# Editing an antibody Fv against a Piscirickettsia salmonis phage tail family protein

The site on this phage tail family protein from Piscirickettsia salmonis posed a mixed chemical problem. Its strands presented hydrophobic side chains beside backbone groups available for hydrogen bonding, while the adjoining loops added prolines, hydroxyl groups and a glutamate. A binder had to cover nonpolar surface without stranding polar groups.

Target sequence: MPLSASFSHFRYARFKVILNRFDAQYTPELQELTCTFDVPETIYNVDNFPVSAAGSTYIFPEPMQQKVIVIATIQSGAAGDQVQVNKSLTQATVNIFDKDGTAKTGEVDLYIGGH

Starting Fv: VH: QVQLPESGPRLVKPSETLSLTCSVSGESVSDSVYEWTWIRQHPGKGLEWIGNIYYDGDTNYSPSLKTRLTISIDTSKNQFYLRLNSATAADTAVYYCARFKPAYIENRWIPISLSVWGQGTTVTVSS VL: DIVMTQSPLSLPVTPGEPASISCRSSQSLRVLGYLSLLDWYLQKPGQSPQLLIYLSSLRASGVPDRFSGSGSGTYFTLKISRVEAEDVGVYYCMQNYEYPPTFGQGTKVEIK

This is the structural model for those sequences.
């Protein structure tokens, strides 16, 4: 059972890697070690986010601390339409361009994650 | 590049109508999220918001000017307009068109900043 | 109407030194826990106003990072960490929390 927000206050962490052999023909090897800290993730969703030709901006309800991942999916458009996202810790701006690079209006489903 | 040049007569006689045009290029006045805005600056003084208009003709006016003020839009010409009836010397100012940039905040669109301004046009009201 | 009060109204500066301008609103402009509907504009001599800061603390595109905005609710500060000669002009705060949008009186920044 997780405690309150105080879980984010640890100063250091330690882990142990155990290499076991389950077959006598093999010696286990550590090929890659990745250390991942489990922190709360913030997610925002907006369906049918209207995008103007100059771009449309979503201001996050709370700022992200380190990382922002933005996924924008064009709702309806022509073949070759492209979406562009410019992001910061506080906002995401979405633009849509046609196959020739001309800015256009449209709608996207917007998914934003981060911590 | 978005540009908002203002145009219209630079001299207006008292009691006549002050009329200005903002010609928008680089984006469309039909965009539903933008507020197309008029702002003025009296000689040697600060900035005063006059009013705005949306693509569909919906307007908001400064309370001090609303009885004399009409703002209109022509999406086919990509222009919006300022009309101020019964001009007086107190209406002498530099007039700017500008555009509020919107942002999506708390599940609604909110105008947040005047990110694009015209160059301004001086209108003098005198005999 | 929301009254916006700037201080100082005149600010002589020496290039290379910091500068600070304050703005107070007659009511809270808070829209989110960390942002307020308060902008800062600079009008250089002979030019149209240009946006510096929006939502109290967010820097507009192309604005140098020597400009920063802070504050919340009813009290706001624009800081220039090292003033340059090109920073002269009149600085305005503006609220767009409710109609009509209103500006502060302006702060004239000039080289002494």

All structures and outcomes described here came from computation, and none was measured. Numbering is sequential along each chain. HC and LC mark the binder's heavy and light chains, and residues without a prefix belong to the target. Each step was compared with the template, the best design up to that point.

## Step 1: HC D58N + HC E106L

This pair was predicted to bind better than the starting template. Neither HC 58 in CDR-H2 nor HC 106 in CDR-H3 made persistent contact before or after, and HC D31 stopped packing against S52. The contacts did not explain the gain, although removing negative charge may have helped. Both edits were carried forward.

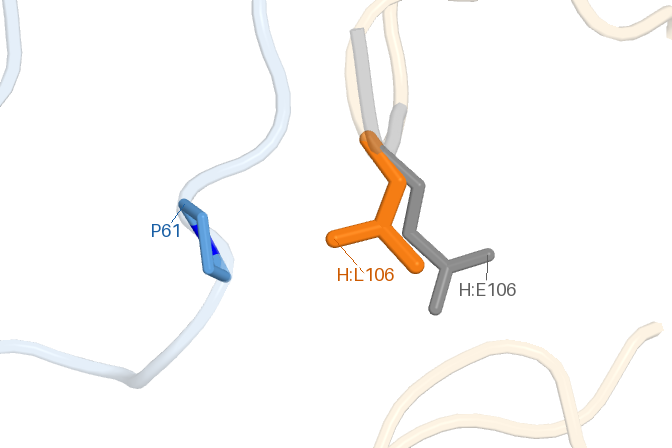
HC E106L near target P61, with the old side chain gray, the new one orange and the target blue. These views use one predicted model apiece and draw its polar contacts as dashes; the discussion ignores those that don't recur across predictions.

## Step 2: HC Y104D + LC L32H

The predicted outcome was a large loss of engagement. In the template, HC Y104 of CDR-H3 lay against V46, F49 and Y58 and formed backbone hydrogen bonds with T57 and I59, while LC L32 of CDR-L1 covered P61. The variant could not be placed reliably. Burying a carboxylate among hydrophobic residues was a plausible cost, but the histidine may also have contributed.

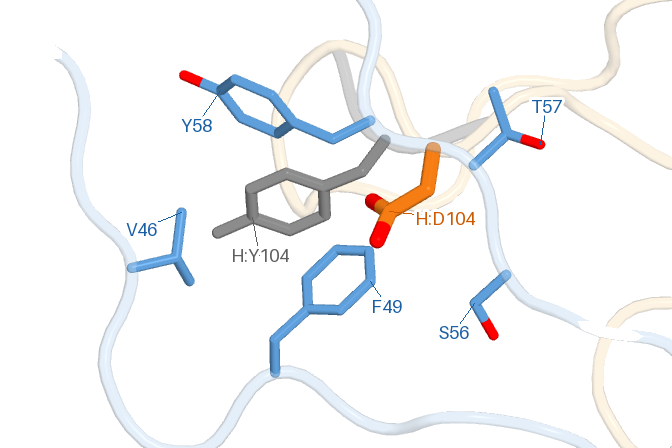
HC Y104D laid onto the template's pose, with target V46, F49, S56, T57 and Y58.

## Step 3: HC I105Q + HC L106V

Modelled binding was far worse than that of the template. HC I105 had rested on I59, whereas its CDR-H3 neighbour HC L106 had no regular partner. No dependable binding geometry emerged, so the idea that polar glutamine suited I59 poorly remained an inference.

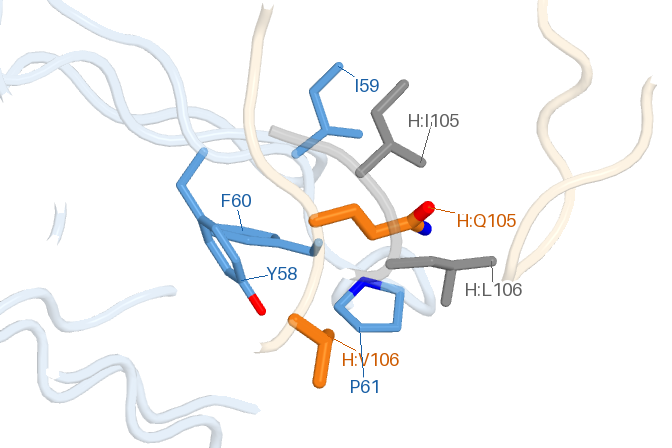
HC I105Q + HC L106V beside target Y58, I59, F60 and P61.

## Step 4: HC V33T + LC L58F

This variant was predicted to bind about as tightly as the template, which was retained. HC 33 in CDR-H1 made no lasting contact as either residue. In CDR-L2, LC F58 met T90 as leucine had, so the larger ring found no new partner.

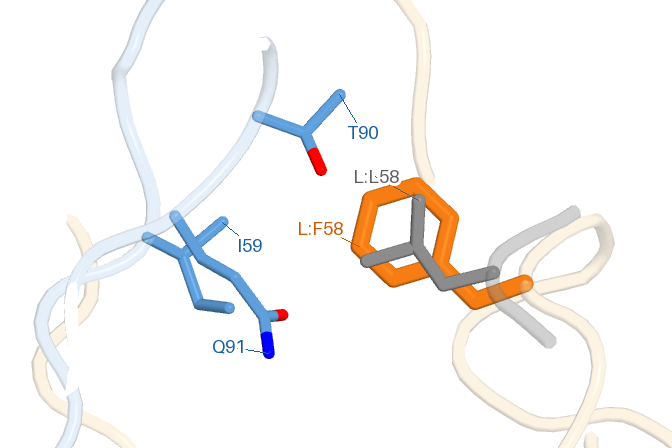
LC L58F near target I59, T90 and Q91.

## Step 5: HC P102L + HC I110V

Under these edits, the predicted interaction was strongly favoured. Neither CDR-H3 position steadily touched the target in either design, but HC D31 in CDR-H1 gained hydrogen bonds to S52 and the A54 backbone. Because proline restricts backbone geometry, an indirect effect on loop shape was possible, though neither edit was tested alone. The variant became the template.

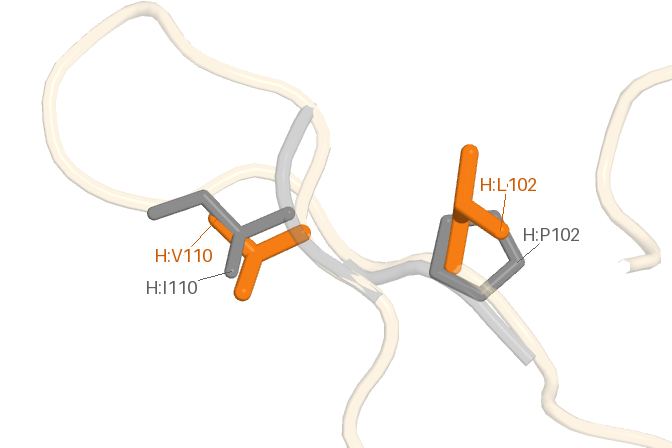
HC P102L + HC I110V, with no target residue close enough to be drawn.

## Step 6: HC D31S + HC K101T

Against the new template, this pair was predicted to bind worse. HC S31 only grazed S52, giving up the aspartate's hydrogen bonds and its packing against A54. In CDR-H3, HC T101 lost the lysine's marginal contacts with A54, G55 and T57. The smaller, neutral side chains probably reached this surface less well.

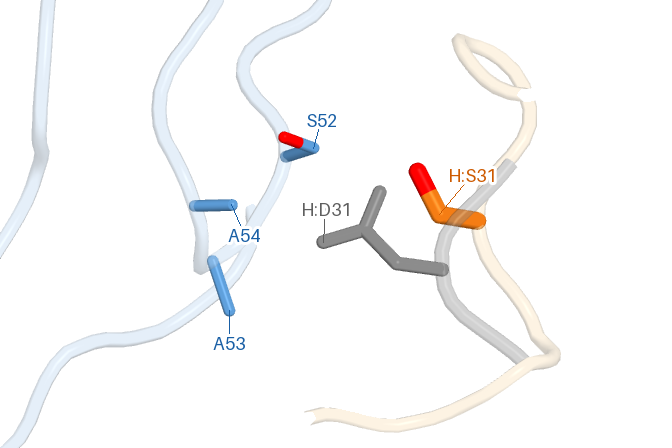
HC D31S beside target S52, A53 and A54.

## Step 7: HC L106Y + LC L35F

The computed result was a large loss. HC L106 packed against P61 in this template, and tyrosine did likewise. LC F35 in CDR-L1 pressed against I59 and P63, where leucine had only brushed I59, but neighbouring LC Y34 lost its hydrogen bond to the F60 backbone and its contact with T90. The added bulk may have displaced that tyrosine.

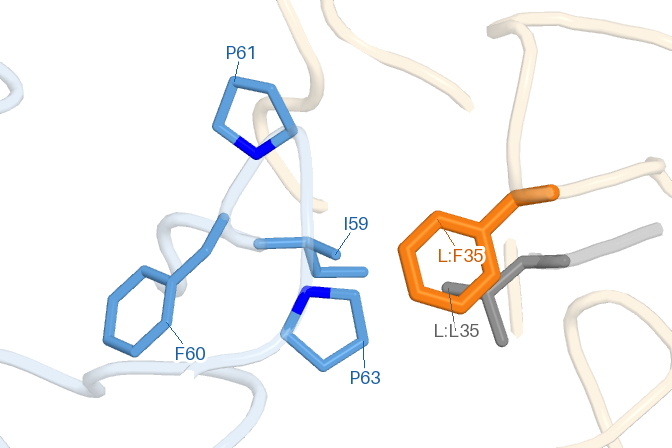
LC L35F near target I59, F60, P61 and P63.

## Step 8: HC D31N + HC Y104R

Predicted binding fell far below that of the template, and the pose shifted. HC N31 stayed against A54 but lacked the aspartate's hydrogen bonds. HC R104 preserved the backbone pairing and the contacts with F49 and Y58, but lost V46. Both the missing carboxylate and a positive charge on hydrophobic surface were plausible costs.

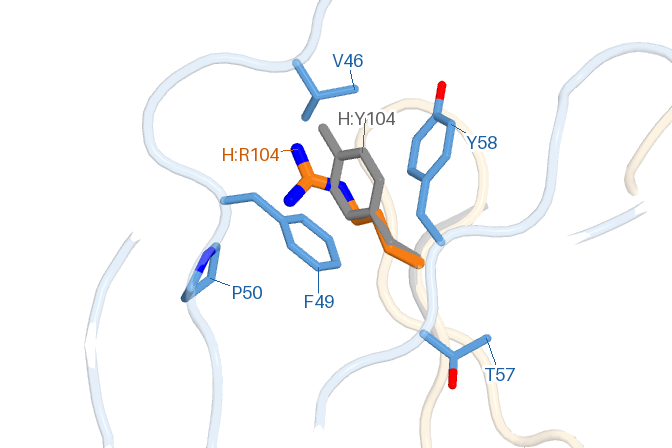
HC Y104R among target V46, F49, P50, T57 and Y58.

## Step 9: HC Y104K + LC Y34W

This variant was expected to bind less tightly than the template. Like arginine, HC K104 lost V46 while keeping the tyrosine's other partners. LC W34 retained the bond to F60, exchanged packing against P61 for a hydrogen bond to its backbone, and reached I59. The light chain thus stayed engaged, which made lysine the likelier, though unproven, liability.

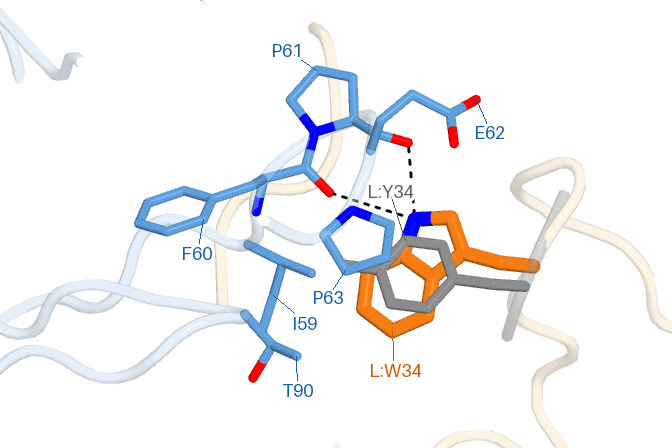
LC Y34W with target I59, F60, P61, E62, P63 and T90.

## Step 10: HC D31E + LC Y34A

The outcome for modelled engagement was a large loss. HC E31 kept the hydrogen bonds to S52 and A54 and added contact with A53. LC A34, however, gave up the bond to F60 and all packing against P61, E62, P63 and T90. Elsewhere, HC K101 gained a hydrogen bond to T57 and HC W109 left S56. Removal of the broad aromatic side chain seemed the most likely cause.

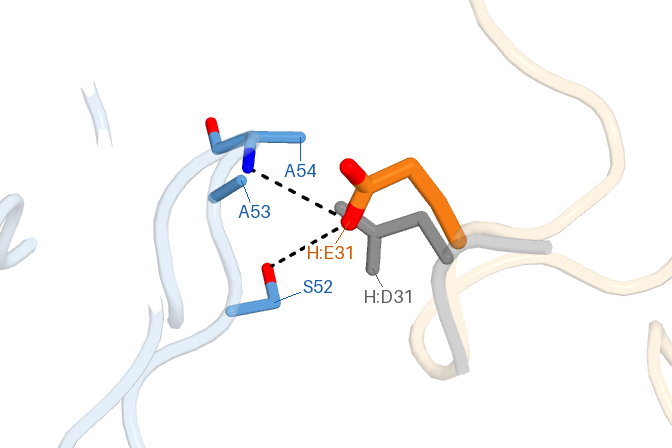
HC D31E beside target S52, A53 and A54.

## Step 11: HC Y104F + HC W109M

Computed binding was on par with the template, which stayed unchanged. HC F104 kept the backbone pairing, F49 and Y58, and traded V46 for P50. Further along CDR-H3, HC M109 lost the tryptophan's contacts with F49, P50 and S56. Neither the tyrosine hydroxyl nor the indole appeared essential, although the edits could have offset each other.

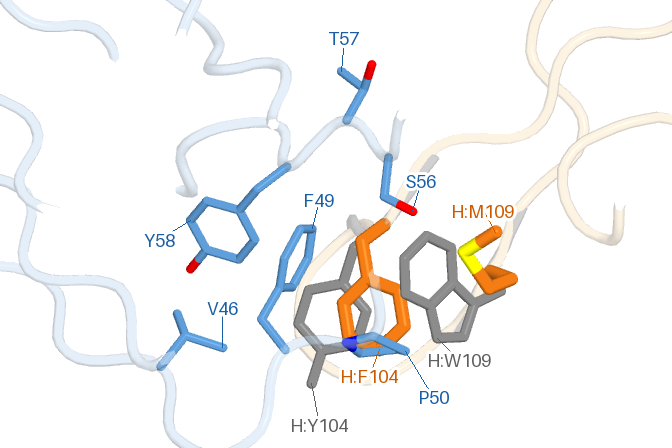
HC Y104F + HC W109M with target V46, F49, P50, S56, T57 and Y58.

## Step 12: HC A103S + LC L58Y

This variant was predicted to bind far less tightly than the template. HC S103 in CDR-H3 still met T57 and I59, but LC Y58 left T90 and only skimmed I59 and P63. The pose shifted, with HC I112 moving onto I59 and LC Y34 losing T90. Either new hydroxyl could have been difficult to accommodate.

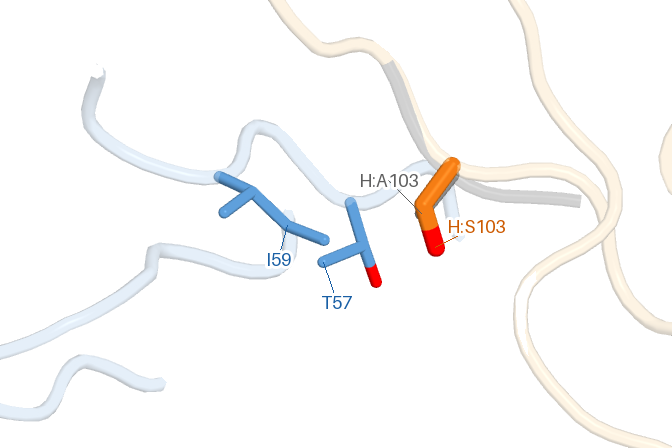
HC A103S against target T57 and I59.

## Step 13: HC D31T + HC Y104H

With this pair, the modelled interaction was disfavoured. HC T31 lost the aspartate's hydrogen bonds and scarcely reached S52 and A54. HC H104 retained the backbone pairing, F49 and Y58, but not V46. A new hydrogen bond from HC K101 to T57 apparently did not make up for the lost carboxylate and the smaller, more polar ring.

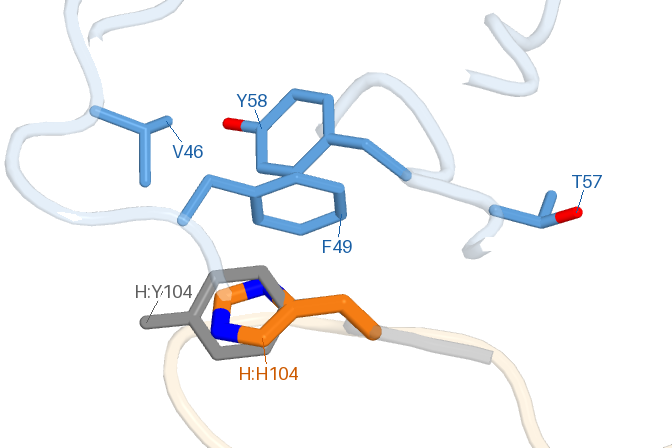
HC Y104H near target V46, F49, T57 and Y58.

## Step 14: HC N60D + LC P101F

Relative to the template, predicted binding improved. Neither HC 60 in CDR-H2 nor LC 101 in CDR-L3 held a target contact before or after. HC V33 nevertheless gained packing against S56, and HC K101 formed a hydrogen bond to T57, suggesting an indirect adjustment of the loops. Both edits entered the template.

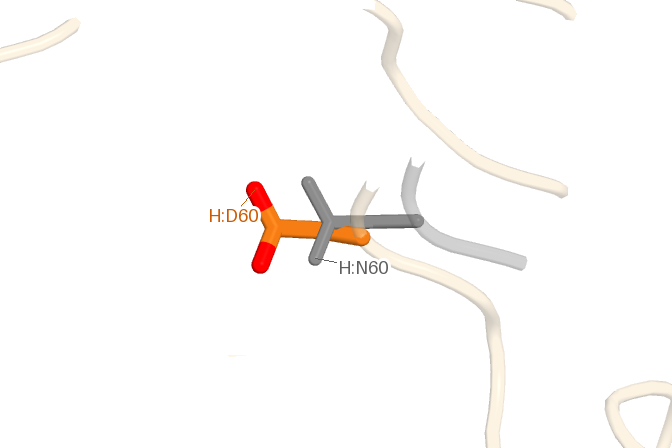
HC N60D, with no target residue near enough to be drawn.

## Step 15: HC V33T + HC A103Y

The predicted effect on engagement was a loss. HC T33 exchanged valine's packing against S52 and S56 for a hydrogen bond to the G55 backbone, to which HC K101 also bonded. HC Y103 met only T57 and I59, as alanine had, and HC L106 lost P61. Crowding by tyrosine was plausible, but HC V33T, tolerated in step 4, now also removed contacts.

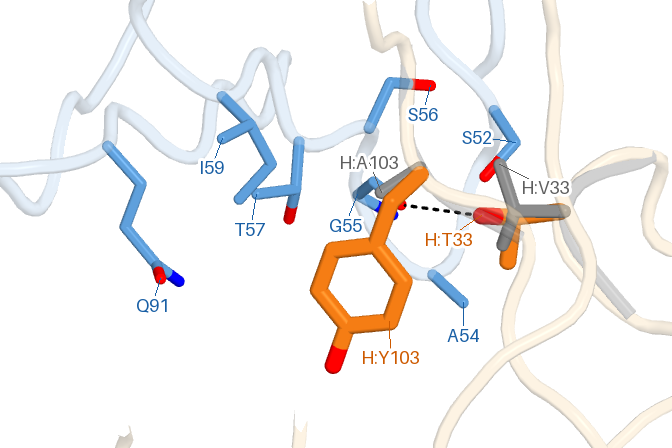
HC V33T + HC A103Y with target S52, A54, G55, S56, T57, I59 and Q91.

## The final design

The best design came from step 14 and carried HC D58N + HC N60D + HC P102L + HC E106L + HC I110V + LC P101F. It was predicted to bind far better than the start, and its interface was modelled with confidence.

Final Fv: VH: QVQLPESGPRLVKPSETLSLTCSVSGESVSDSVYEWTWIRQHPGKGLEWIGNIYYDGNTDYSPSLKTRLTISIDTSKNQFYLRLNSATAADTAVYYCARFKLAYILNRWVPISLSVWGQGTTVTVSS VL: DIVMTQSPLSLPVTPGEPASISCRSSQSLRVLGYLSLLDWYLQKPGQSPQLLIYLSSLRASGVPDRFSGSGSGTYFTLKISRVEAEDVGVYYCMQNYEYPFTFGQGTKVEIK

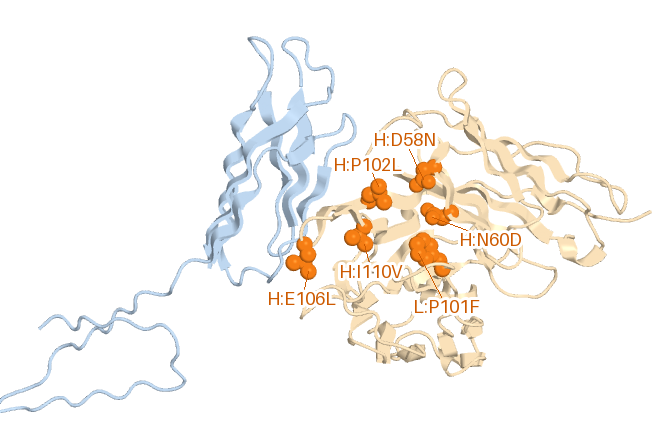
The final complex, with the target pale blue, the binder pale orange and side chains that differ from the start as orange spheres.

## What the predictions favoured

The predictions favoured a CDR-H3 paired through its backbone with T57 and I59, with tyrosine or phenylalanine at HC 104 against F49 and Y58. Small HC A103 and hydrophobic HC I105 flanked that ring and covered I59. On one side, a carboxylate at HC 31 bonded to S52 and the A54 backbone. On the other, an aromatic hydrogen-bond donor at LC 34 engaged the loop from F60 to P63, along with T90.

Losses accompanied charged residues or histidine at HC 104, neutral replacements at HC 31, serine or tyrosine at HC 103, glutamine at HC 105, and truncation of LC Y34 or added bulk beside it. Because edits came in pairs, these assignments remained inferences. Every predicted gain came from keeping the contacting residues and editing positions that had no steady contact with the target at the time.